# Refining an antibody Fv against the enamine deaminase RidA

The target is the bacterial enamine deaminase RidA, and the binder is an antibody Fv with a heavy chain (HC) and a light chain (LC).

Target sequence: MYRVAGNNQVLYTPVVAVQTGDHVHIYVSGRTSRLLDGSLAGEGDMRAQLRLTCENVGKALAGVGATFADVVRTNTYATDLDAYYRCVDERAKFFTDPLPTSTVVGVTRLAMPGMLVEIEVEAIIEPERLRVEG

Starting design: VH: EVQLVESGGGLVQPGGSLRLSCAASGYTFSDHLINWVRQAPGKGLEWVGWIFPKYGNKTYAADFKRRFTFSLDTSKSTAYLQMNSLRAEDTAVYYCAKDYYTEDESSNALDVWGQGTLVTVSS VL: DIQMTQSPSSLSASVGDRVTITCSASQDIYDVLNWYQQKPGKAPKVLIYFADKLMSGVPSRFSGSGSGTDFTLTISSLQPEDFATYYCQQDYGTKSTFGQGTKVEIK

In silico complex, binder last:
């Protein structure tokens, strides 16, 4: 089992990778449009937040040797589903064939004021592709 | 100046193969989708698909999925369209085009196009 | 796949006329629709994105409207350089589709 260390005092692990036989299952904690300094980018702008959220998912995957093509499951949480669905072309740039399984639900609020969308993912890769620091 | 230049078109027999190139300059290649769009003589525009250079992911229109493949050479800021098992109906001008993405806007609208390269599939 | 149907397929108009072109989607695409102009022998040029946003450098006589399934491109006062073929394109979801085109001809 491999755990990616957080950059700050966190209540959760950003990425966990678990090897079972000849597969590695990767769990990525929910990503948002949060920048490295903890501030939120794209306030009031679902399209900007969705793109940045997907880019942050990509960074988390790349950090362990995975790509978007390895993603098998997404869960998406949005504060305004109509605004989200107006912007799904942004998501479609990242999650392409073979498409992952997907759940999208509306929520009252996310963990930080101004967060409009959050995406968590699971991916599966071959063990030889796994990158670990440590 | 943002510029896209297609090359590699020509005459090819049915069943043949051809690789088109799309050389990009004047912008950050990795940040923008490269779309391929074709137009048969006297006909409308037909979307072939796109590739996202930053991540390598791709989407194809259903009709091209088996016969056409996108690839990249990021060191040359160049996208490729490999066409196999060519048919007469593949005769068209092939364009590459980039999406509209700025500090203020993100859209899939195709704001810069190449001049196109003609592919003729004829026996 | 989302089908895009343009109407009319062609029209004839005089300089100064108001021209309207419509585009219908087979399902809801919200406002994720672009309009392009193409002149013979040239690559297409984008006019409008997100149904009603004018691309920089495009004359203000062009406007777009609509959302959901029905969209309209309007040229308020047709100029000689506007005789061209116009295409709508949906970008909703994973795959894109163009309409069949509308040819605007001199009357």
């Amino acid at each position: 089992m491999y755990r990616v260390a957080g950059n700050n005092q966190v209540l959760y692990t950003p990425v966990v990778a678990v090897q079972t036989g000849d597969h590695v299952h990767i769990y990525v904690s929910g990503r948002t449009s949060r920048l490295l300094d903890g501030s939120l980018a794209g306030e009031g702008d679902m399209r900007a937040q969705l793109r940045l959220t997907c880019e942050n998912v990509g960074k988390a995957l790349a950090g362990v040797g995975a790509t978007f093509a390895d993603v098998v499951r997404t869960n998406t949480y949005a504060t305004d589903l109509d605004a989200y669905y107006r912007c799904v072309d942004e998501r479609a740039k990242f999650f392409t064939d073979p498409l992952p399984t997907s759940t999208v639900v509306g929520v009252t609020r996310l963990a930080m004021p101004g967060m409009l969308v959050e995406i968590e993912v699971e991916a599966i890769i071959e063990p030889e592709r796994l990158r670990v620091e440590g | 100046e943002v510029q896209l230049v297609e090359s590699g078109g020509g005459l090819v027999q049915p069943g043949g193969s051809l690789r088109l190139s799309c050389a990009a300059s004047g912008y950050t290649f990795s940040d923008h989708l490269i779309n391929w769009v074709r137009q048969a003589p006297g006909k409308g525009l037909e979307w072939v698909g796109w590739i996202f250079p930053k991540y390598g992911n791709k989407t194809y229109a259903a009709d091209f999925k088996r016969r056409f493949t996108f690839s990249l050479d990021t060191s040359k800021s160049t996208a490729y369209l490999q066409m196999n098992s060519l048919r007469a109906e593949d005769t068209a001008v092939y364009y590459c085009a980039k999406d509209y993405y700025t500090e203020d806007e993100s859209s899939n609208a195709l704001d810069v196009w190449g001049q196109g390269t003609l592919v003729t599939v004829s026996s | 796949d989302i089908q895009m149907t343009q109407s009319p397929s062609s029209l004839s108009a005089s300089v100064g006329d108001r021209v309207t072109i419509t585009c219908s989607a087979s399902q809801d695409i919200y406002d994720v629709l672009n309009w392009y102009q193409q002149k013979p022998g040239k690559a297409p040029k984008v006019l409008i994105y997100f149904a009603d946003k004018l691309m920089s450098g495009v004359p203000s006589r062009f406007s777009g409207s609509g959302s959901g399934t029905d969209f309209t491109l309007t040229i308020s006062s047709l100029q000689p350089e506007d005789f061209a073929t116009y295409y709508c394109q949906q970008d909703y979801g994973t795959k894109s589709t163009f309409g069949q085109g509308t040819k605007v001809e001199i009357k």

All structures and binding effects described here come from computation, and none has been measured. Numbering runs sequentially along each chain, without an antibody numbering scheme. Binder residues carry HC or LC; all others belong to the target.

The starting Fv sits on a largely helical surface. HC L33, W50, F52 and N108 gather around K93, while HC Y55 lies against F68 and F94. HC D31 and Y101 meet R51, and the light chain reaches R47, Y85, R86 and V88.

## 1. LC Y30R and LC Y92F

LC Y30 rests against Y85 and R86, and LC Y92 against V88. With both changed, predicted affinity decreases sharply, and no reliable pose emerges. An arginine near R86 may be repelled, and phenylalanine lacks tyrosine's hydroxyl, but the two effects cannot be separated.

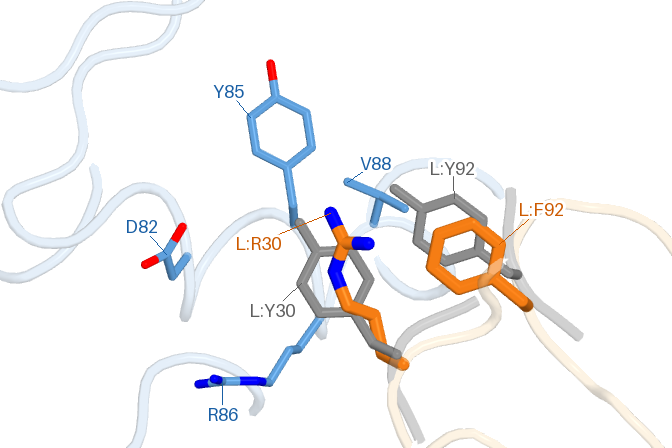
LC Y30R and Y92F near target D82, Y85, R86 and V88, with old side chains gray, new ones orange and target residues blue. Dashes in these pictures mark polar contacts in a single prediction; the text follows the consensus of the predictions, so the two can differ.

## 2. HC N108W

HC N108, in CDR-H3, hydrogen-bonds to K93. Tryptophan here is computed to be favorable, and this variant becomes the best design so far.

The indole lies against R51, E90 and K93 and hydrogen-bonds to E90. Elsewhere, LC D91 gains a salt bridge to K93, and LC Y92 a hydrogen bond to the Y85 backbone. Long charged side chains have greasy stems, which a broad ring can probably cover while still donating a hydrogen bond.

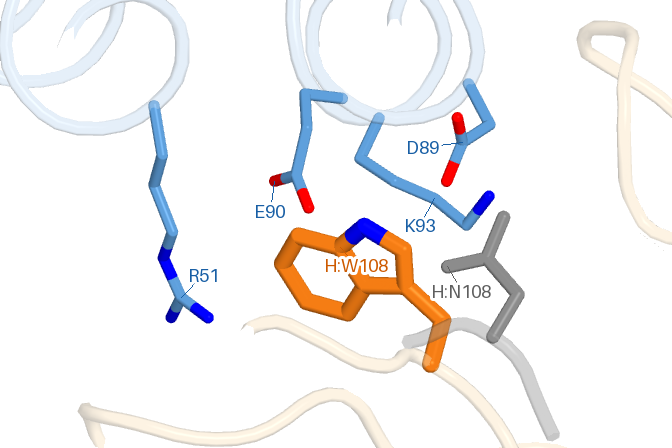
HC N108W with target R51, D89, E90 and K93.

## 3. HC L33V and LC Y92M

HC L33 touches K93, while LC Y92 contacts V88 and bonds to the Y85 backbone. The pair of changes is predicted to be very harmful, leaving the binding mode uncertain. Valine shortens one side chain and methionine removes the other's ring and hydroxyl, so either could be responsible.

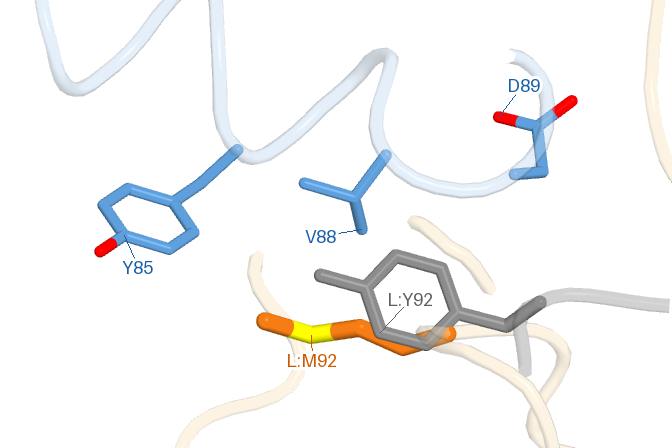
LC Y92M beside target Y85, V88 and D89.

## 4. HC D31G and HC L33V

HC D31 bonds to R51 through its own backbone, and HC L33 leans on K93. Predicted affinity is essentially unchanged, so the best design so far is retained.

Both smaller residues only graze their former partners, suggesting that these contacts contribute little. Since HC L33V is tolerated here, LC Y92M becomes the likelier cause of the loss in variant 3.

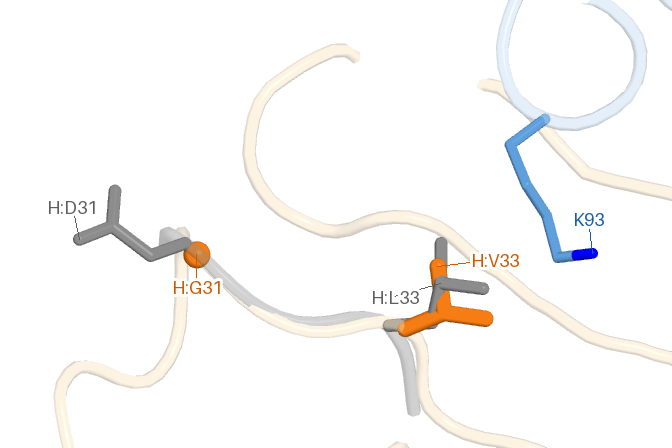
HC L33V and D31G with target K93.

## 5. HC S106H and LC V32R

HC S106 now sits against R47, and LC V32 against D89. The modelled interaction gets much weaker with these changes, and the Fv cannot be placed with confidence. Arginine might seem a natural partner for D89, but both replacements add bulk, possibly too much, and R47 and R86 bring positive charge nearby.

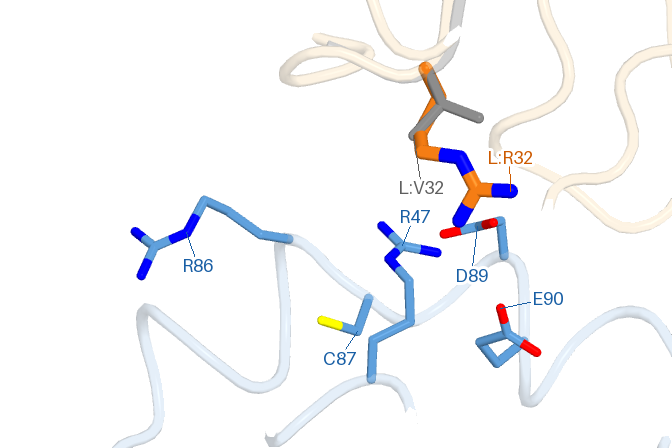
LC V32R, overlaid on the earlier design's pose, with target R47, R86, C87, D89 and E90.

## 6. HC Y55M

HC Y55, in CDR-H2, spans E55, G58, F68 and F94. Methionine is computed to be strongly unfavorable.

It touches the same residues, so those contacts alone do not explain the loss. Hydrogen bonds disappear elsewhere, including that from HC N57 to the F94 backbone, while others form. A flat, rigid ring may fit the target's phenylalanines better than a flexible chain does.

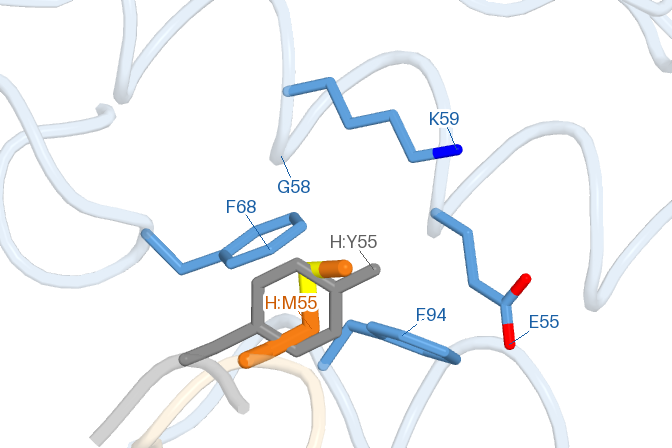
HC Y55M among target E55, G58, K59, F68 and F94.

## 7. HC F52W and HC Y101R

HC F52 contacts F94, and HC Y101 lies against R51. Predicted affinity increases, and both changes are carried forward.

HC W52 reaches K93 as well as F94, and the backbone of HC T102 gains a bond to R51. HC R101 still touches R51, despite their like charges. The larger ring is a plausible source of the gain, but neither change is tested alone.

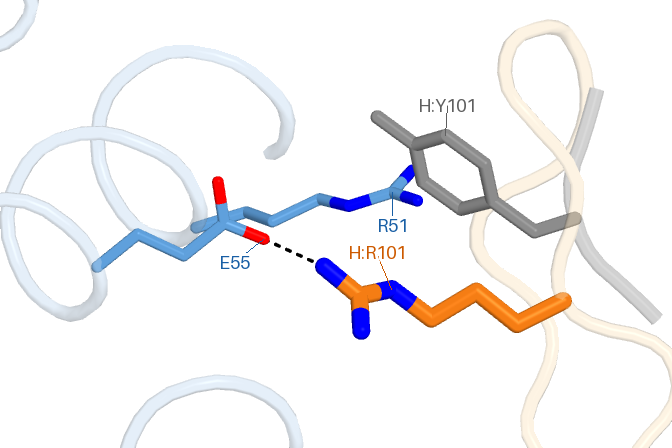
HC Y101R near target R51 and E55.

## 8. HC N57W and HC T102L

HC N57 hydrogen-bonds to the backbone of K93 and F94, and HC T102 uses its own backbone to bond to R51. Together the changes are computed to be highly unfavorable, with no trustworthy pose. Tryptophan is unlikely to reproduce the small amide's bonding geometry, although the leucine may also contribute.

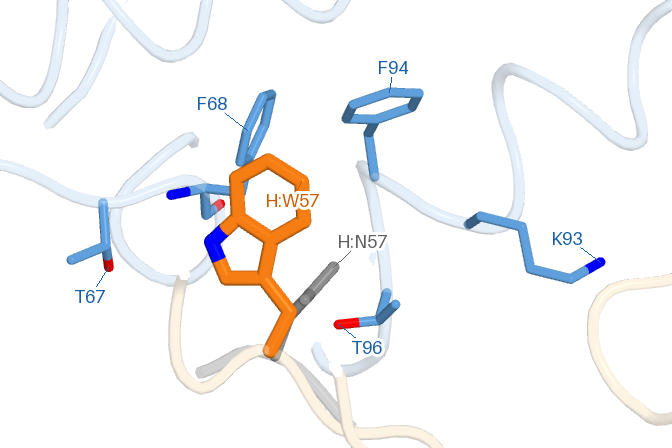
HC N57W, overlaid on the earlier design's pose, with target T67, F68, K93, F94 and T96.

## 9. HC N57D and LC T94S

Here the backbone-bonding HC N57 changes along with LC T94, which touches A92. The modelled interaction gets weaker.

LC S94 keeps its contact, whereas HC D57 loses the hydrogen bonds and merely brushes F68, A69, F94 and T96. Aspartate has asparagine's shape but cannot donate to backbone carbonyls, making it the more likely cause.

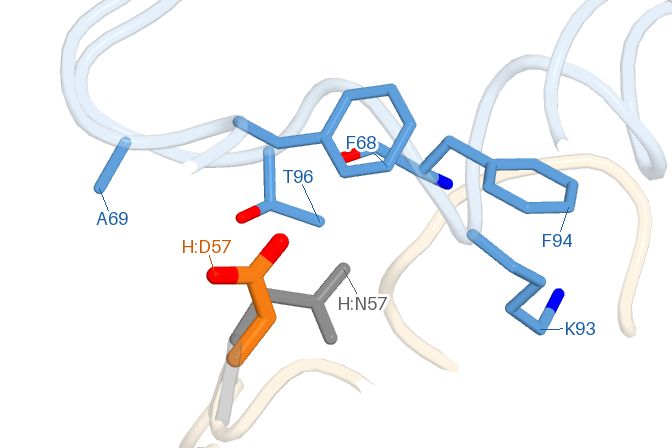
HC N57D with target F68, A69, K93, F94 and T96.

## 10. LC D91F and LC G93Y

In CDR-L3, LC D91 forms a salt bridge with K93, and LC G93 hardly reaches A92. The combination is predicted to be helpful and becomes the best design so far.

Both new residues hydrogen-bond to K93 through their backbones, and LC F91 also lies against it. LC T94 gains a bond to the A92 backbone, and HC W108 one to the D89 backbone. Enclosing the lysine this way apparently outweighs the lost salt bridge, though the credit belongs to the pair.

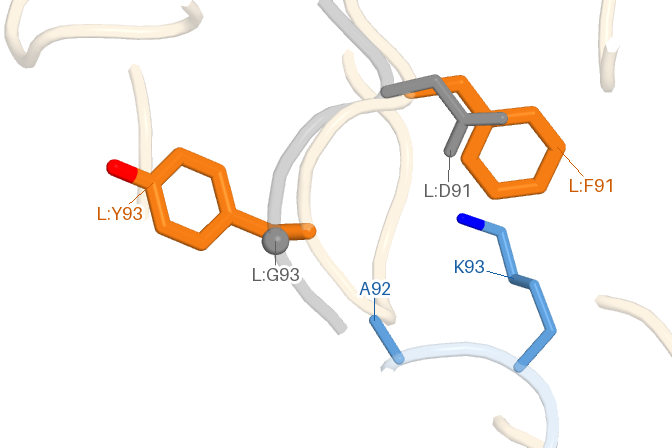
LC D91F and G93Y beside target A92 and K93.

## 11. HC W108Q

HC W108 covers R51, D89, E90 and K93, and bonds to both the side chain and backbone of D89. With glutamine, predicted affinity decreases steeply.

Only the K93 contact survives at this position, and LC F91 and Y93 lose their hold on that lysine. New salt bridges elsewhere do not compensate, suggesting that the indole also supports neighboring contacts.

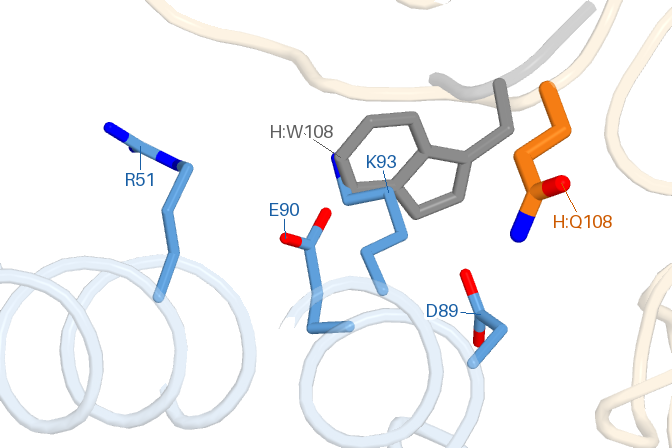
HC W108Q with target R51, D89, E90 and K93.

## 12. HC L33F and HC Y55K

HC L33 meets K93, and HC Y55 rests on F68 and F94. This variant is predicted to be severely harmful.

The Fv shifts position. HC F33 reaches D89, A92 and K93, but HC K55 scarcely touches K93 and F94, and HC W50 and W52 lose contacts. Removing the tyrosine ring may be costly, as in variant 6, and the bulkier phenylalanine may help displace the binder.

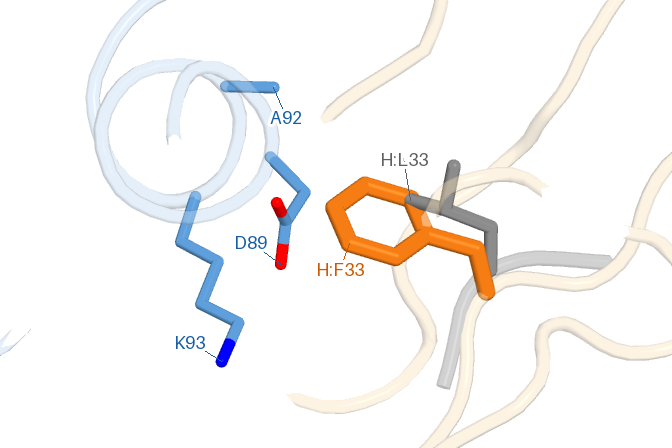
HC L33F near target D89, A92 and K93, with the old binder overlaid on the new pose.

## 13. LC Y92W and LC T94Y

LC Y92 contacts Y85 and V88 and bonds to the Y85 backbone; LC T94 touches T96 and bonds to the A92 backbone. The modelled interaction gets far weaker.

LC W92 keeps its bond and the V88 contact but no longer packs against Y85. LC Y94 touches A92 and L99 without the threonine's bond. HC W108 also loses contacts, so the added bulk may disturb the wider fit.

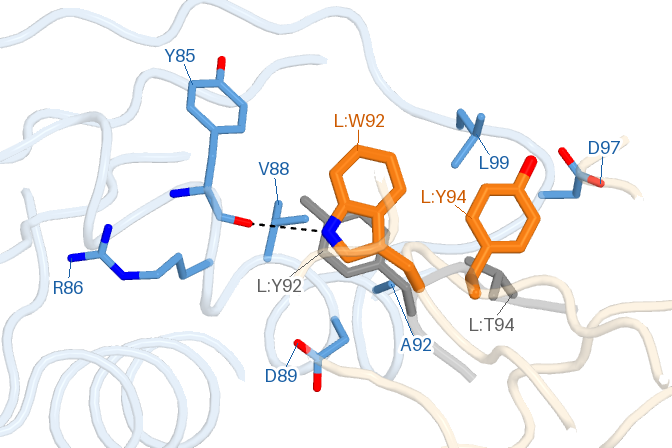
LC Y92W and T94Y with target Y85, R86, V88, D89, A92, D97 and L99.

## 14. HC W108N

This change restores the starting asparagine where HC W108 spans R51, D89, E90 and K93. It is computed to be very unfavorable.

HC N108 hydrogen-bonds to D89 but loses the broad packing, and LC F91 and Y93 again release K93. As with glutamine, a small amide seems unable to replace the ring's surface.

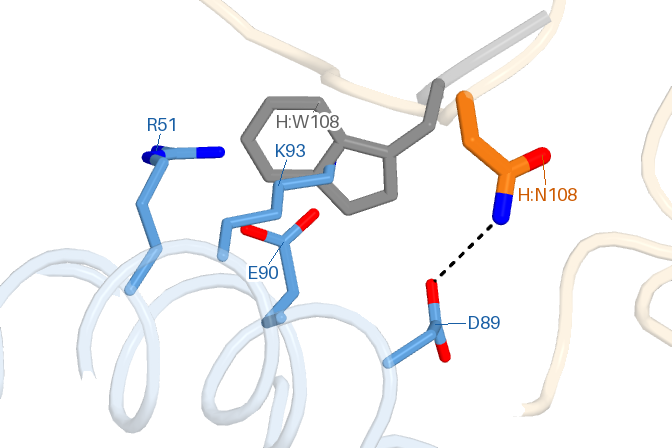
HC W108N with target R51, D89, E90 and K93.

## 15. LC Y30L and LC Y92I

LC Y30 lies on Y85 and R86, next to LC Y92 on Y85 and V88. Predicted affinity decreases greatly, and no dependable pose is found. Aliphatic side chains remain hydrophobic but lack flat faces and hydroxyls, which this patch may need at one or both positions.

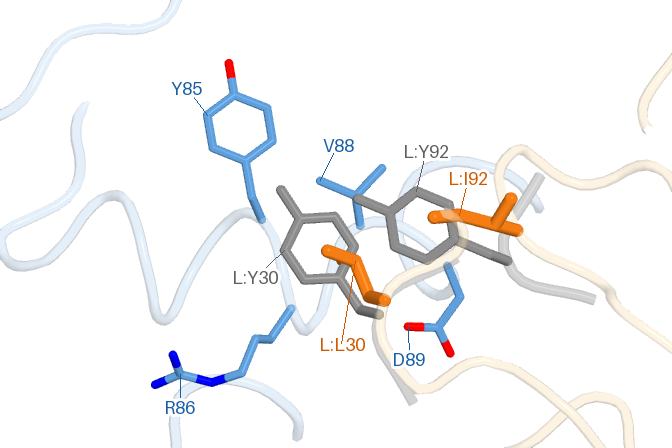
LC Y92I and Y30L, overlaid on the earlier design's pose, with target Y85, R86, V88 and D89.

## What this target wants from a binder

The best design overall is variant 10, which carries HC F52W, Y101R and N108W with LC D91F and G93Y. Its interface is modelled with confidence, and its predicted affinity is far higher than that of the starting design.

Final design: VH: EVQLVESGGGLVQPGGSLRLSCAASGYTFSDHLINWVRQAPGKGLEWVGWIWPKYGNKTYAADFKRRFTFSLDTSKSTAYLQMNSLRAEDTAVYYCAKDYRTEDESSWALDVWGQGTLVTVSS VL: DIQMTQSPSSLSASVGDRVTITCSASQDIYDVLNWYQQKPGKAPKVLIYFADKLMSGVPSRFSGSGSGTDFTLTISSLQPEDFATYYCQQFYYTKSTFGQGTKVEIK

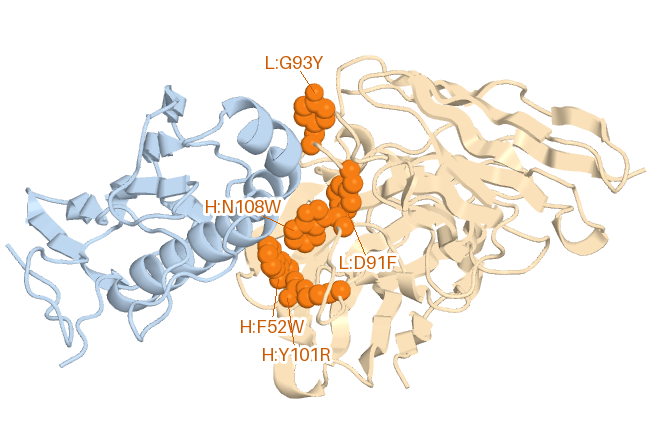
The final complex, with the target pale blue, the binder pale orange and side chains that differ from the start as orange spheres.

The predictions favor surrounding K93 with aromatic side chains and backbone hydrogen bonds. The clearest preference is HC W108, which also covers R51, D89 and E90. HC W52 and LC F91 and Y93 complete the enclosure, although they arrived through paired changes.

Around F68 and F94, the predictions favor the ring of HC Y55 and a small hydrogen-bond donor, HC N57, aimed at the target backbone. On Y85, R86 and V88, they favor keeping LC Y30 and Y92, though neither is changed alone. HC D31 and L33 appear to tolerate smaller residues.

The changes computed to be worth avoiding are amides at HC 108 and flexible chains at HC 55. Paired variants also argue against an acid or a large ring at HC 57, and against extra bulk at HC 33, HC 106, LC 32 or LC 94. On this highly charged surface, the predictions appear to reward close packing and well-placed hydrogen bonds more than charge matching.